Designing a nanobody against a Toxocara canis CTCK domain-containing protein

The target is a CTCK domain-containing protein from the roundworm Toxocara canis, and the sequence used here may represent just one domain. The site is a stretch of beta strands and adjoining loops, approached by a nanobody of 119 residues. All structures and outcomes described here are computed predictions, and none has been checked by experiment.

Target sequence: MCKTCRAVRQLPEGYFPRILNEVICAEDVCLHGEGACRQRLLPFKVLRNRGTRSCPVWRLVTIDLRTCCDCIIYPNSPFVKYII

Starting nanobody: QVQLQESGGGLVQSGGSLRLSCAASRNISDFDTMGWYRQAPGNQRELVASISVDGFLLYVDSVKGRFTISRDIAENTVYLQMNSLNPEDTAVYYCKGRLSDDSGHYDYWGKGTQVTVSS

This is the structural model for those sequences.
């Protein structure tokens, strides 16, 4: 399986929340070279202040969070029969 | 044409600090993301920290609270301030910039700068 690494994303001032946790792929290949690691993304809604600090106007915006890392088996791999 | 050049590496004792710089040959606001990767002998190159054009910062857990990525758009430079260094931070550090257009993503890498942390 693909190894992963935990990471922290810090959003700029005017965003809420300011801190998000992510999981990123730590390697490019899996299954002894029989597959590739693919970073999975989750569309995630956060708030952005479109107003001022004293008169805030919060709006939803979407960012892509890295959530997990998939091993995608090459078509000719002997492991293809086990992914069903 | 894009060129990225790292500087600021060197030898430092455990607990010490270093500041890495990555100078770009073009406006760094053109990159979707710029960041720092590192590679120790026998390991794959790994992400350390990144900064998006919109100012989103990312740190891997092993460096959070110790490293700070920043940029100076006027100087076309991205920085990595590394504090509380330990021997596990020893690696070649690479600057990376990612550009995007309608046809895809393009990654540009610097040559790397060696950081060595002695115990």
């Amino acid at each position: 399986m693909c190894k992963t690494c935990r990471a922290v994303r810090q959003l700029p001032e005017g965003y809420f929340p300011r801190i998000l946790n992510e999981v990123i792929c730590a390697e490019d290949v899996c299954l002894h070279g029989e597959g590739a690691c693919r970073q999975r993304l989750l569309p995630f809604k956060v708030l952005r202040n479109r107003g001022t600090r004293s008169c805030p106007v919060w709006r939803l915006v979407t960012i892509d969070l890295r959530t997990c890392c998939d091993c995608i088996i090459y078509p000719n791999s002997p492991f293809v029969k086990y992914i069903i | 044409q894009v060129q990225l050049q790292e500087s600021g590496g060197g030898l430092v004792q455990s607990g010490g600090s270093l500041r890495l710089s990555c100078a770009a040959s073009r406006n760094i606001s053109d990159f979707d993301t710029m960041g720092w990767y590192r590679q120790a002998p026998g390991n794959q190159r790994e992400l350390v920290a990144s900064i998006s054009v919109d100012g989103f910062l990312l740190y891997v857990d092993s460096v959070k609270g110790r490293f700070t990525i920043s940029r100076d758009i006027a100087e076309n430079t991205v920085y990595l301030q590394m504090n509380s260094l330990n021997p596990e931070d020893t690696a070649v550090y690479y600057c990376k910039g990612r550009l995007s257009d309608d046809s895809g993503h393009y990654d540009y890498w610097g040559k790397g700068t060696q950081v060595t942390v002695s115990s």

Residues are numbered sequentially along each chain, without an antibody scheme. The starting nanobody uses CDR2 and its framework to meet the target. Its Leu57, Tyr59 and Asp61 make main-chain hydrogen bonds to target Gln10, Val8 and Arg6, much like paired strands. Binder Phe56 lies against target Arg9, Leu11, Pro12, Tyr15 and Ile63, and binder Leu58 against target Ala7 and Arg9. Each trial mutates the working design, meaning the best nanobody so far.

Trial 1, Gly55Ala in CDR2, is predicted to be advantageous and becomes the working design. Both residues only graze target Gln10 and Pro12, and binder Phe56 loses its packing against target Arg9, so the contacts do not explain the gain. Alanine may help by restricting a flexible loop.

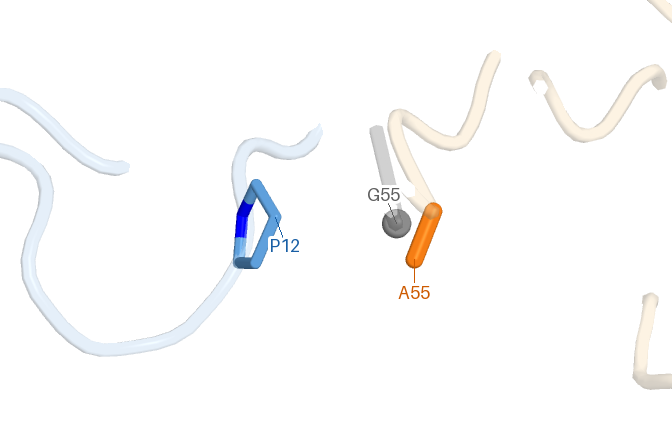
Gly55Ala beside target Pro12, with the old side chain in gray, the new one in orange and the target's residues in blue. In every panel, a dashed line is a polar contact in that particular model; a bond that most other predictions lack is treated as absent in the text.

In trial 2, Asp101Ser in CDR3 is predicted to be tolerated, scoring about level with the working design. Neither side chain keeps a lasting contact with the target, and this charge appears dispensable. With nothing gained, Asp101 stays.

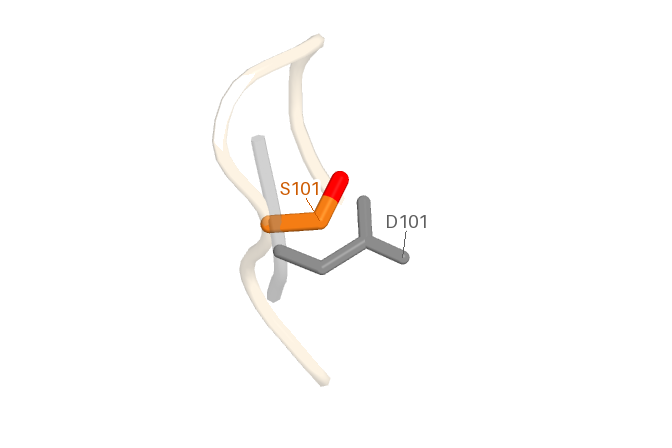
Asp101Ser, with no target residue near enough to draw.

Trial 3 makes Phe56Tyr in CDR2, which scores below the working design. Phenylalanine sits among target Leu11, Pro12, Tyr15 and Ile63. With tyrosine the nanobody adopts a different pose, in which the residue rests on target Arg9 and hydrogen bonds to Glu22 and Arg66. The added hydroxyl plausibly prefers polar partners to that largely hydrophobic patch.

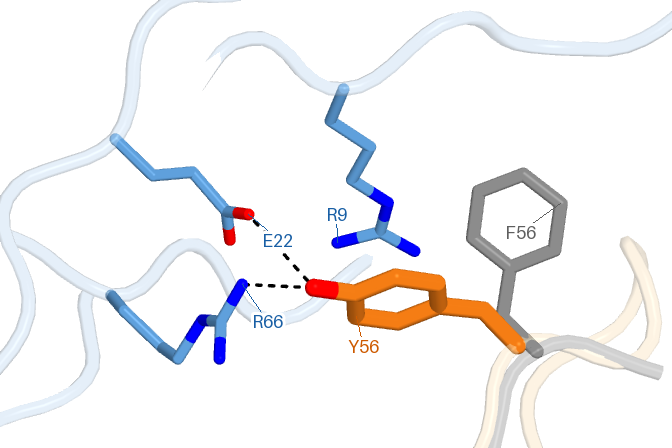
Phe56Tyr with target Arg9, Glu22 and Arg66, the old binder superimposed on the new pose.

Trial 4, Leu58Asp in CDR2, is predicted to be severely damaging. Leucine covers target Ala7 and Arg9, whereas the aspartate variant cannot be placed on the target with confidence. An acid near arginine might look attractive, but the likely cost is lost nonpolar packing and a partly buried charge.

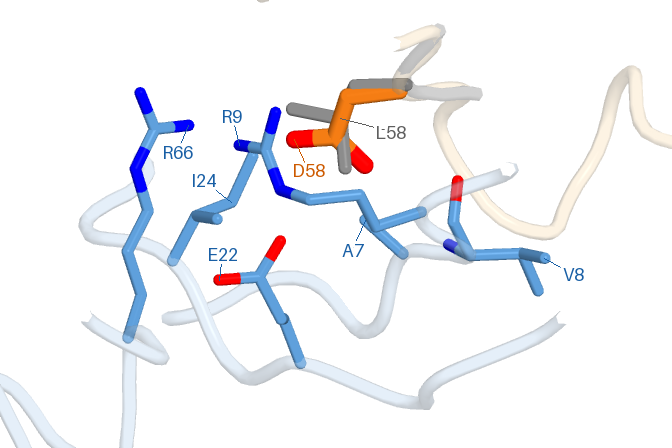
Leu58Asp overlaid on the earlier pose, near target Ala7, Arg9, Glu22 and Arg66.

In trial 5, Ala55Val in CDR2 is inferior by the score. Valine brushes target Gln10 and Pro12 as lightly as alanine does, although binder Phe56 regains its contact with target Arg9. The extra bulk makes no new packing of its own, and a beta-branched residue may suit this loop less well. Alanine is kept.

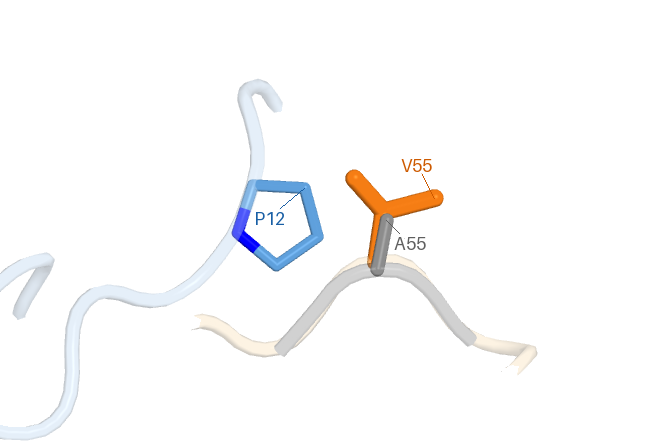
Ala55Val beside target Pro12.

Trial 6 introduces Leu57Asp in CDR2 and is expected to reduce affinity sharply. Leu57 shares a main-chain hydrogen bond with target Gln10, and with aspartate no reliable pose remains. Aspartate could in principle make the same bond, but it is a poor strand former and may unsettle the backbone that presents it.

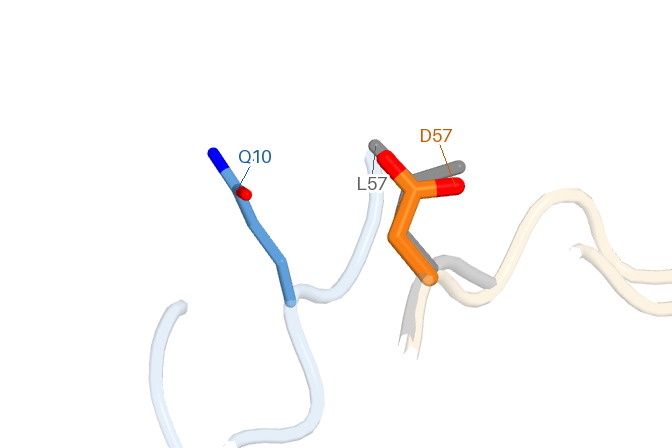
Leu57Asp overlaid on the earlier pose, next to target Gln10.

Trial 7, His105Asn in CDR3, scores below the working design. Histidine has no persistent partner, while asparagine hydrogen bonds to target Lys45 and Thr62. However, the pose shifts and binder Phe56 comes away from target Ile63. The new polar contacts seem not to repay the disturbance at the hydrophobic patch.

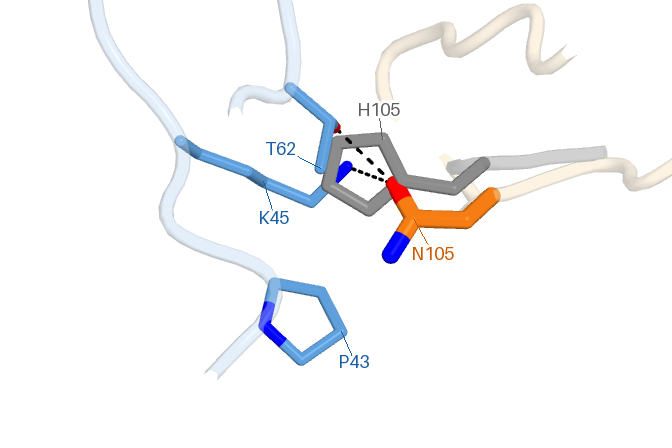
His105Asn with target Pro43, Lys45 and Thr62, the old binder superimposed on the new pose.

In trial 8, Leu58Trp in CDR2 is far inferior by the score. Leucine's fit against target Ala7 and Arg9 gives way to an uncertain placement of the whole nanobody. Hydrophobicity alone appears insufficient, and the indole is probably too large for the space beside the paired backbones.

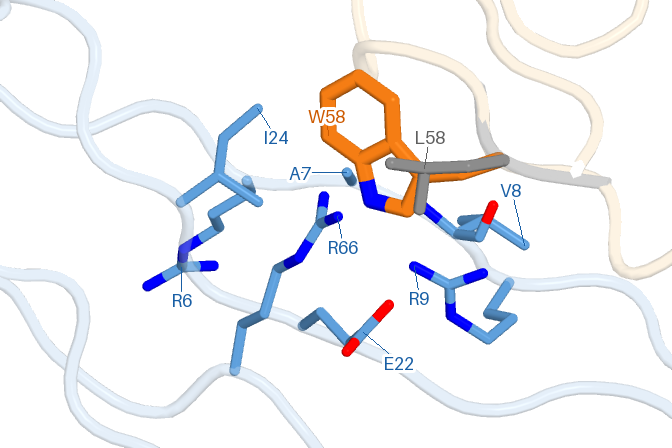
Leu58Trp overlaid on the earlier pose, among target Ala7, Arg9, Glu22, Ile24 and Arg66.

Trial 9 makes Ser103Asp in CDR3, which is predicted to be strongly damaging. Serine has no stable contact with the target, yet the variant lacks a dependable pose, so the contacts offer no explanation. Another acid directly after binder Asp101 and Asp102 might alter the loop's conformation.

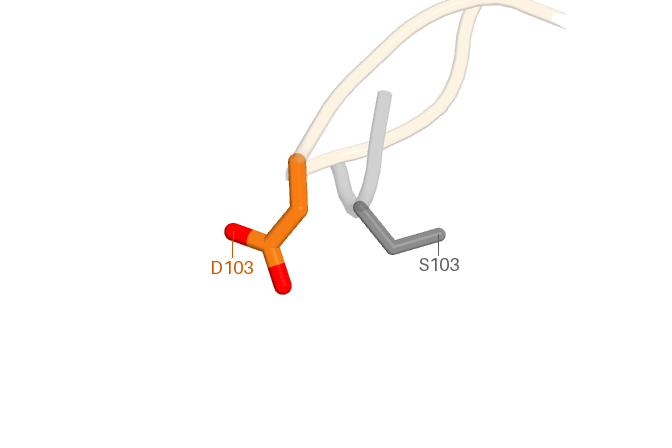
Ser103Asp overlaid on the earlier pose, with no target residue close enough to show.

Trial 10, Leu58Tyr in CDR2, is expected to reduce affinity. Where leucine lies on target Ala7 and Arg9, tyrosine meets target Leu41 in a different pose. As with tryptophan, the suggestion is that a large aromatic ring does not fit the original site.

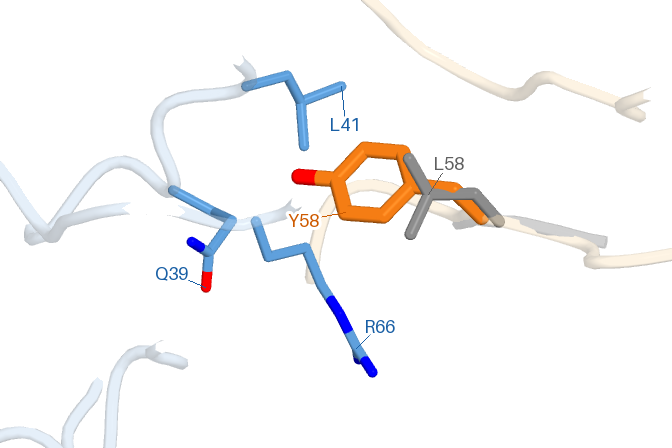
Leu58Tyr with target Gln39, Leu41 and Arg66, the old binder superimposed on the new pose.

In trial 11, Leu58Ile in CDR2 scores far below the working design. No convincing arrangement replaces the one in which leucine contacts target Ala7 and Arg9. Isoleucine matches leucine in size and is similarly nonpolar, but branches nearer the backbone. Together with the other replacements here, this points to a need for leucine's particular shape.

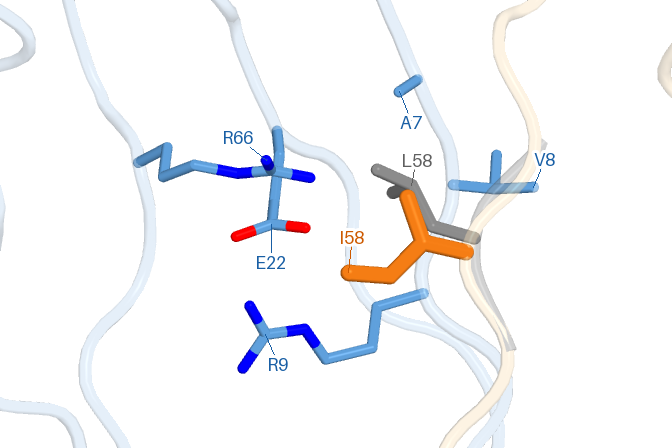
Leu58Ile with target Ala7, Val8, Arg9, Glu22 and Arg66.

Trial 12 introduces Asp54Asn in CDR2 and is predicted to be highly damaging. Aspartate only skims target Pro12, yet with its neutral counterpart the complex is no longer modelled with confidence. So light a contact cannot account for the loss. The carboxylate may instead help organize the loop carrying binder Phe56.

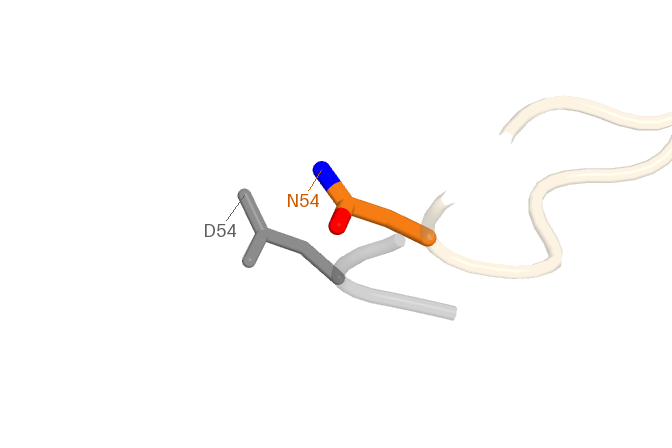
Asp54Asn, with no target residue within drawing range.

Trial 13, Asp54Thr in CDR2, is expected to reduce affinity greatly. Aspartate's glancing contact with target Pro12 again gives way to an unreliable pose. Threonine is small and can hydrogen bond, so polarity alone apparently cannot replace the charge or geometry of aspartate.

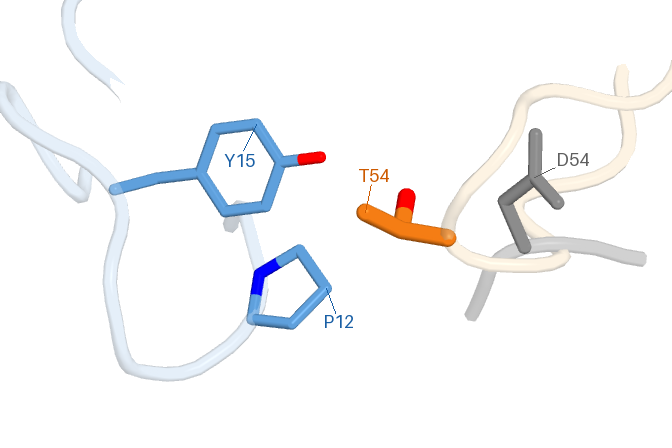
Asp54Thr near target Pro12 and Tyr15.

In trial 14, Asp54Trp in CDR2 scores far below the working design. Tryptophan offers much more surface than the aspartate that brushes target Pro12, but the variant finds no well-defined position. That an amide, an alcohol and an aromatic all fare so poorly suggests that losing aspartate is the common problem.

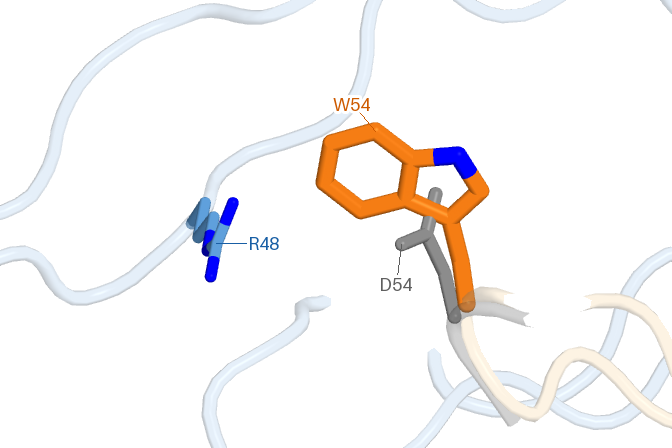
Asp54Trp overlaid on the earlier pose, with target Arg48.

Trial 15 makes Phe56Leu in CDR2, which is much inferior by the score. The phenyl ring spans target Leu11, Pro12, Tyr15 and Ile63, and without it the nanobody has no trustworthy placement. Leucine is hydrophobic too, but probably lacks the reach and flat face to cover this patch.

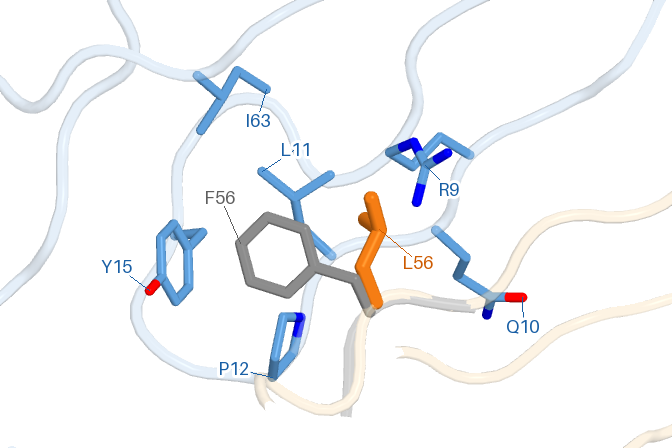
Phe56Leu overlaid on the earlier pose, facing target Leu11, Pro12, Tyr15 and Ile63.

Trial 16, Phe56Met in CDR2, is predicted to be damaging. Methionine keeps the contacts with target Leu11, Pro12 and Tyr15 but loses Ile63. Its long, flexible chain may imitate the ring better than leucine can, which would fit the smaller penalty. The working design still carries only Gly55Ala.

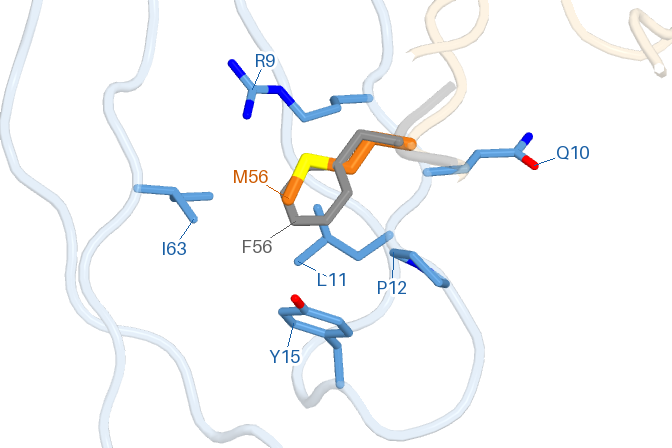
Phe56Met facing target Leu11, Pro12, Tyr15 and Ile63.

In trial 17, Ser52Thr in CDR2 scores above the working design and is carried forward. Serine makes no sustained contact, whereas threonine just reaches target Arg9, and binder Phe56 packs against that arginine again. The added methyl may firm up the local structure. The restored Phe56 contact is unlikely to be the whole reason, since it also appears with Ala55Val.

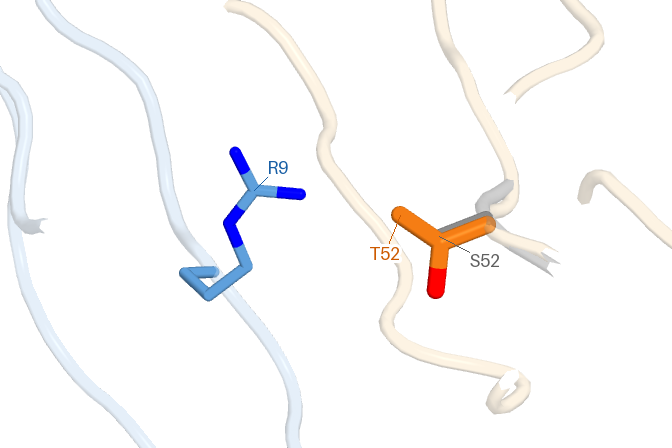
Ser52Thr beside target Arg9.

Trial 18 introduces Asp102Ser in CDR3 and is predicted to be tolerated, with essentially no change. Neither residue engages the target consistently, and the charge seems as unimportant as that of its neighbor at binder position 101. The working design retains Asp102.

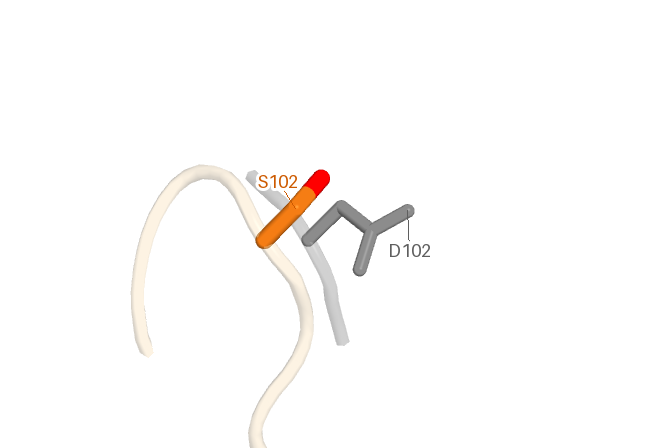
Asp102Ser, with no target residue near enough to appear.

Trial 19, Ser50Glu in CDR2, is expected to enhance affinity and joins the working design. Serine scarcely reaches target Arg9, while glutamate forms salt bridges with both Arg9 and Arg66 of the target. Its length and negative charge appear well matched to this pair of arginines, enough to outweigh any cost of binder Phe56 again losing contact with target Arg9.

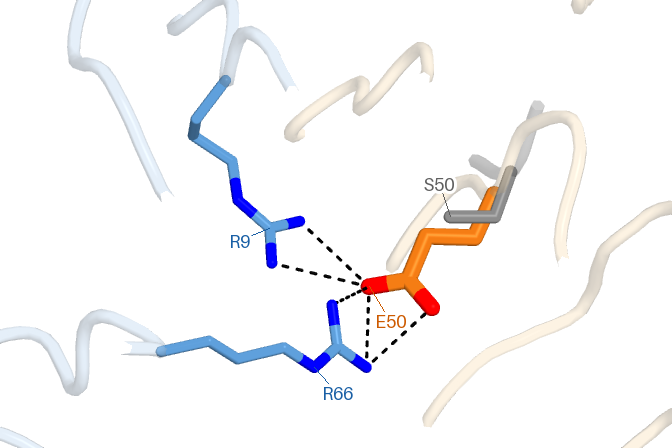
Ser50Glu with target Arg9 and Arg66.

The best design overall combines Ser50Glu, Ser52Thr and Gly55Ala. It is far superior to the starting nanobody by the score, although its interface is predicted with only moderate confidence.

Final nanobody: QVQLQESGGGLVQSGGSLRLSCAASRNISDFDTMGWYRQAPGNQRELVAEITVDAFLLYVDSVKGRFTISRDIAENTVYLQMNSLNPEDTAVYYCKGRLSDDSGHYDYWGKGTQVTVSS

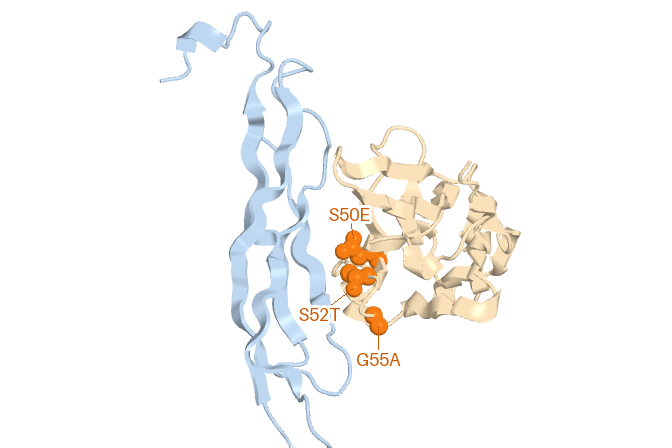
The whole final complex, with the target in pale blue, the binder in pale orange and the side chains that differ from the start as orange spheres.

For this target, the predictions favor a binder that runs a strand alongside target residues 6 to 10, held by main-chain hydrogen bonds from binder Leu57, Tyr59 and Asp61. The framework extends that surface. Binder Asp61 forms a salt bridge with target Arg6, and binder Gln44 contacts target Glu27 and the backbone of Asp28. Binder Leu47, Val60 and Lys64 rest on target Ile24, Cys5 and Val8, respectively. These framework residues and Tyr59 are never mutated here, so their side-chain preferences remain open.

The clearest preferences lie in the binder's CDR2. The predictions favor phenylalanine at 56 for the target's Leu11, Pro12, Tyr15 and Ile63 patch, and leucine at 58, which in the final model sits against target Ala7, Arg9 and Glu22. Glutamate is favored at 50, where it pairs with target Arg9 and Arg66. Threonine at 52, aspartate at 54 and alanine at 55 are preferred despite touching the target only lightly, perhaps because they shape the loop.

The predictions argue against replacing binder Asp54, Phe56 or Leu58, even conservatively, and against valine at 55 or aspartate at 57. In CDR3, removing the charge at 101 or 102 makes little difference, while aspartate at 103 and asparagine at 105 are disfavored. What they reward is keeping the strand pairing and the closely fitted hydrophobic residues, making small adjustments around them, and offering an acid long enough to reach both arginines.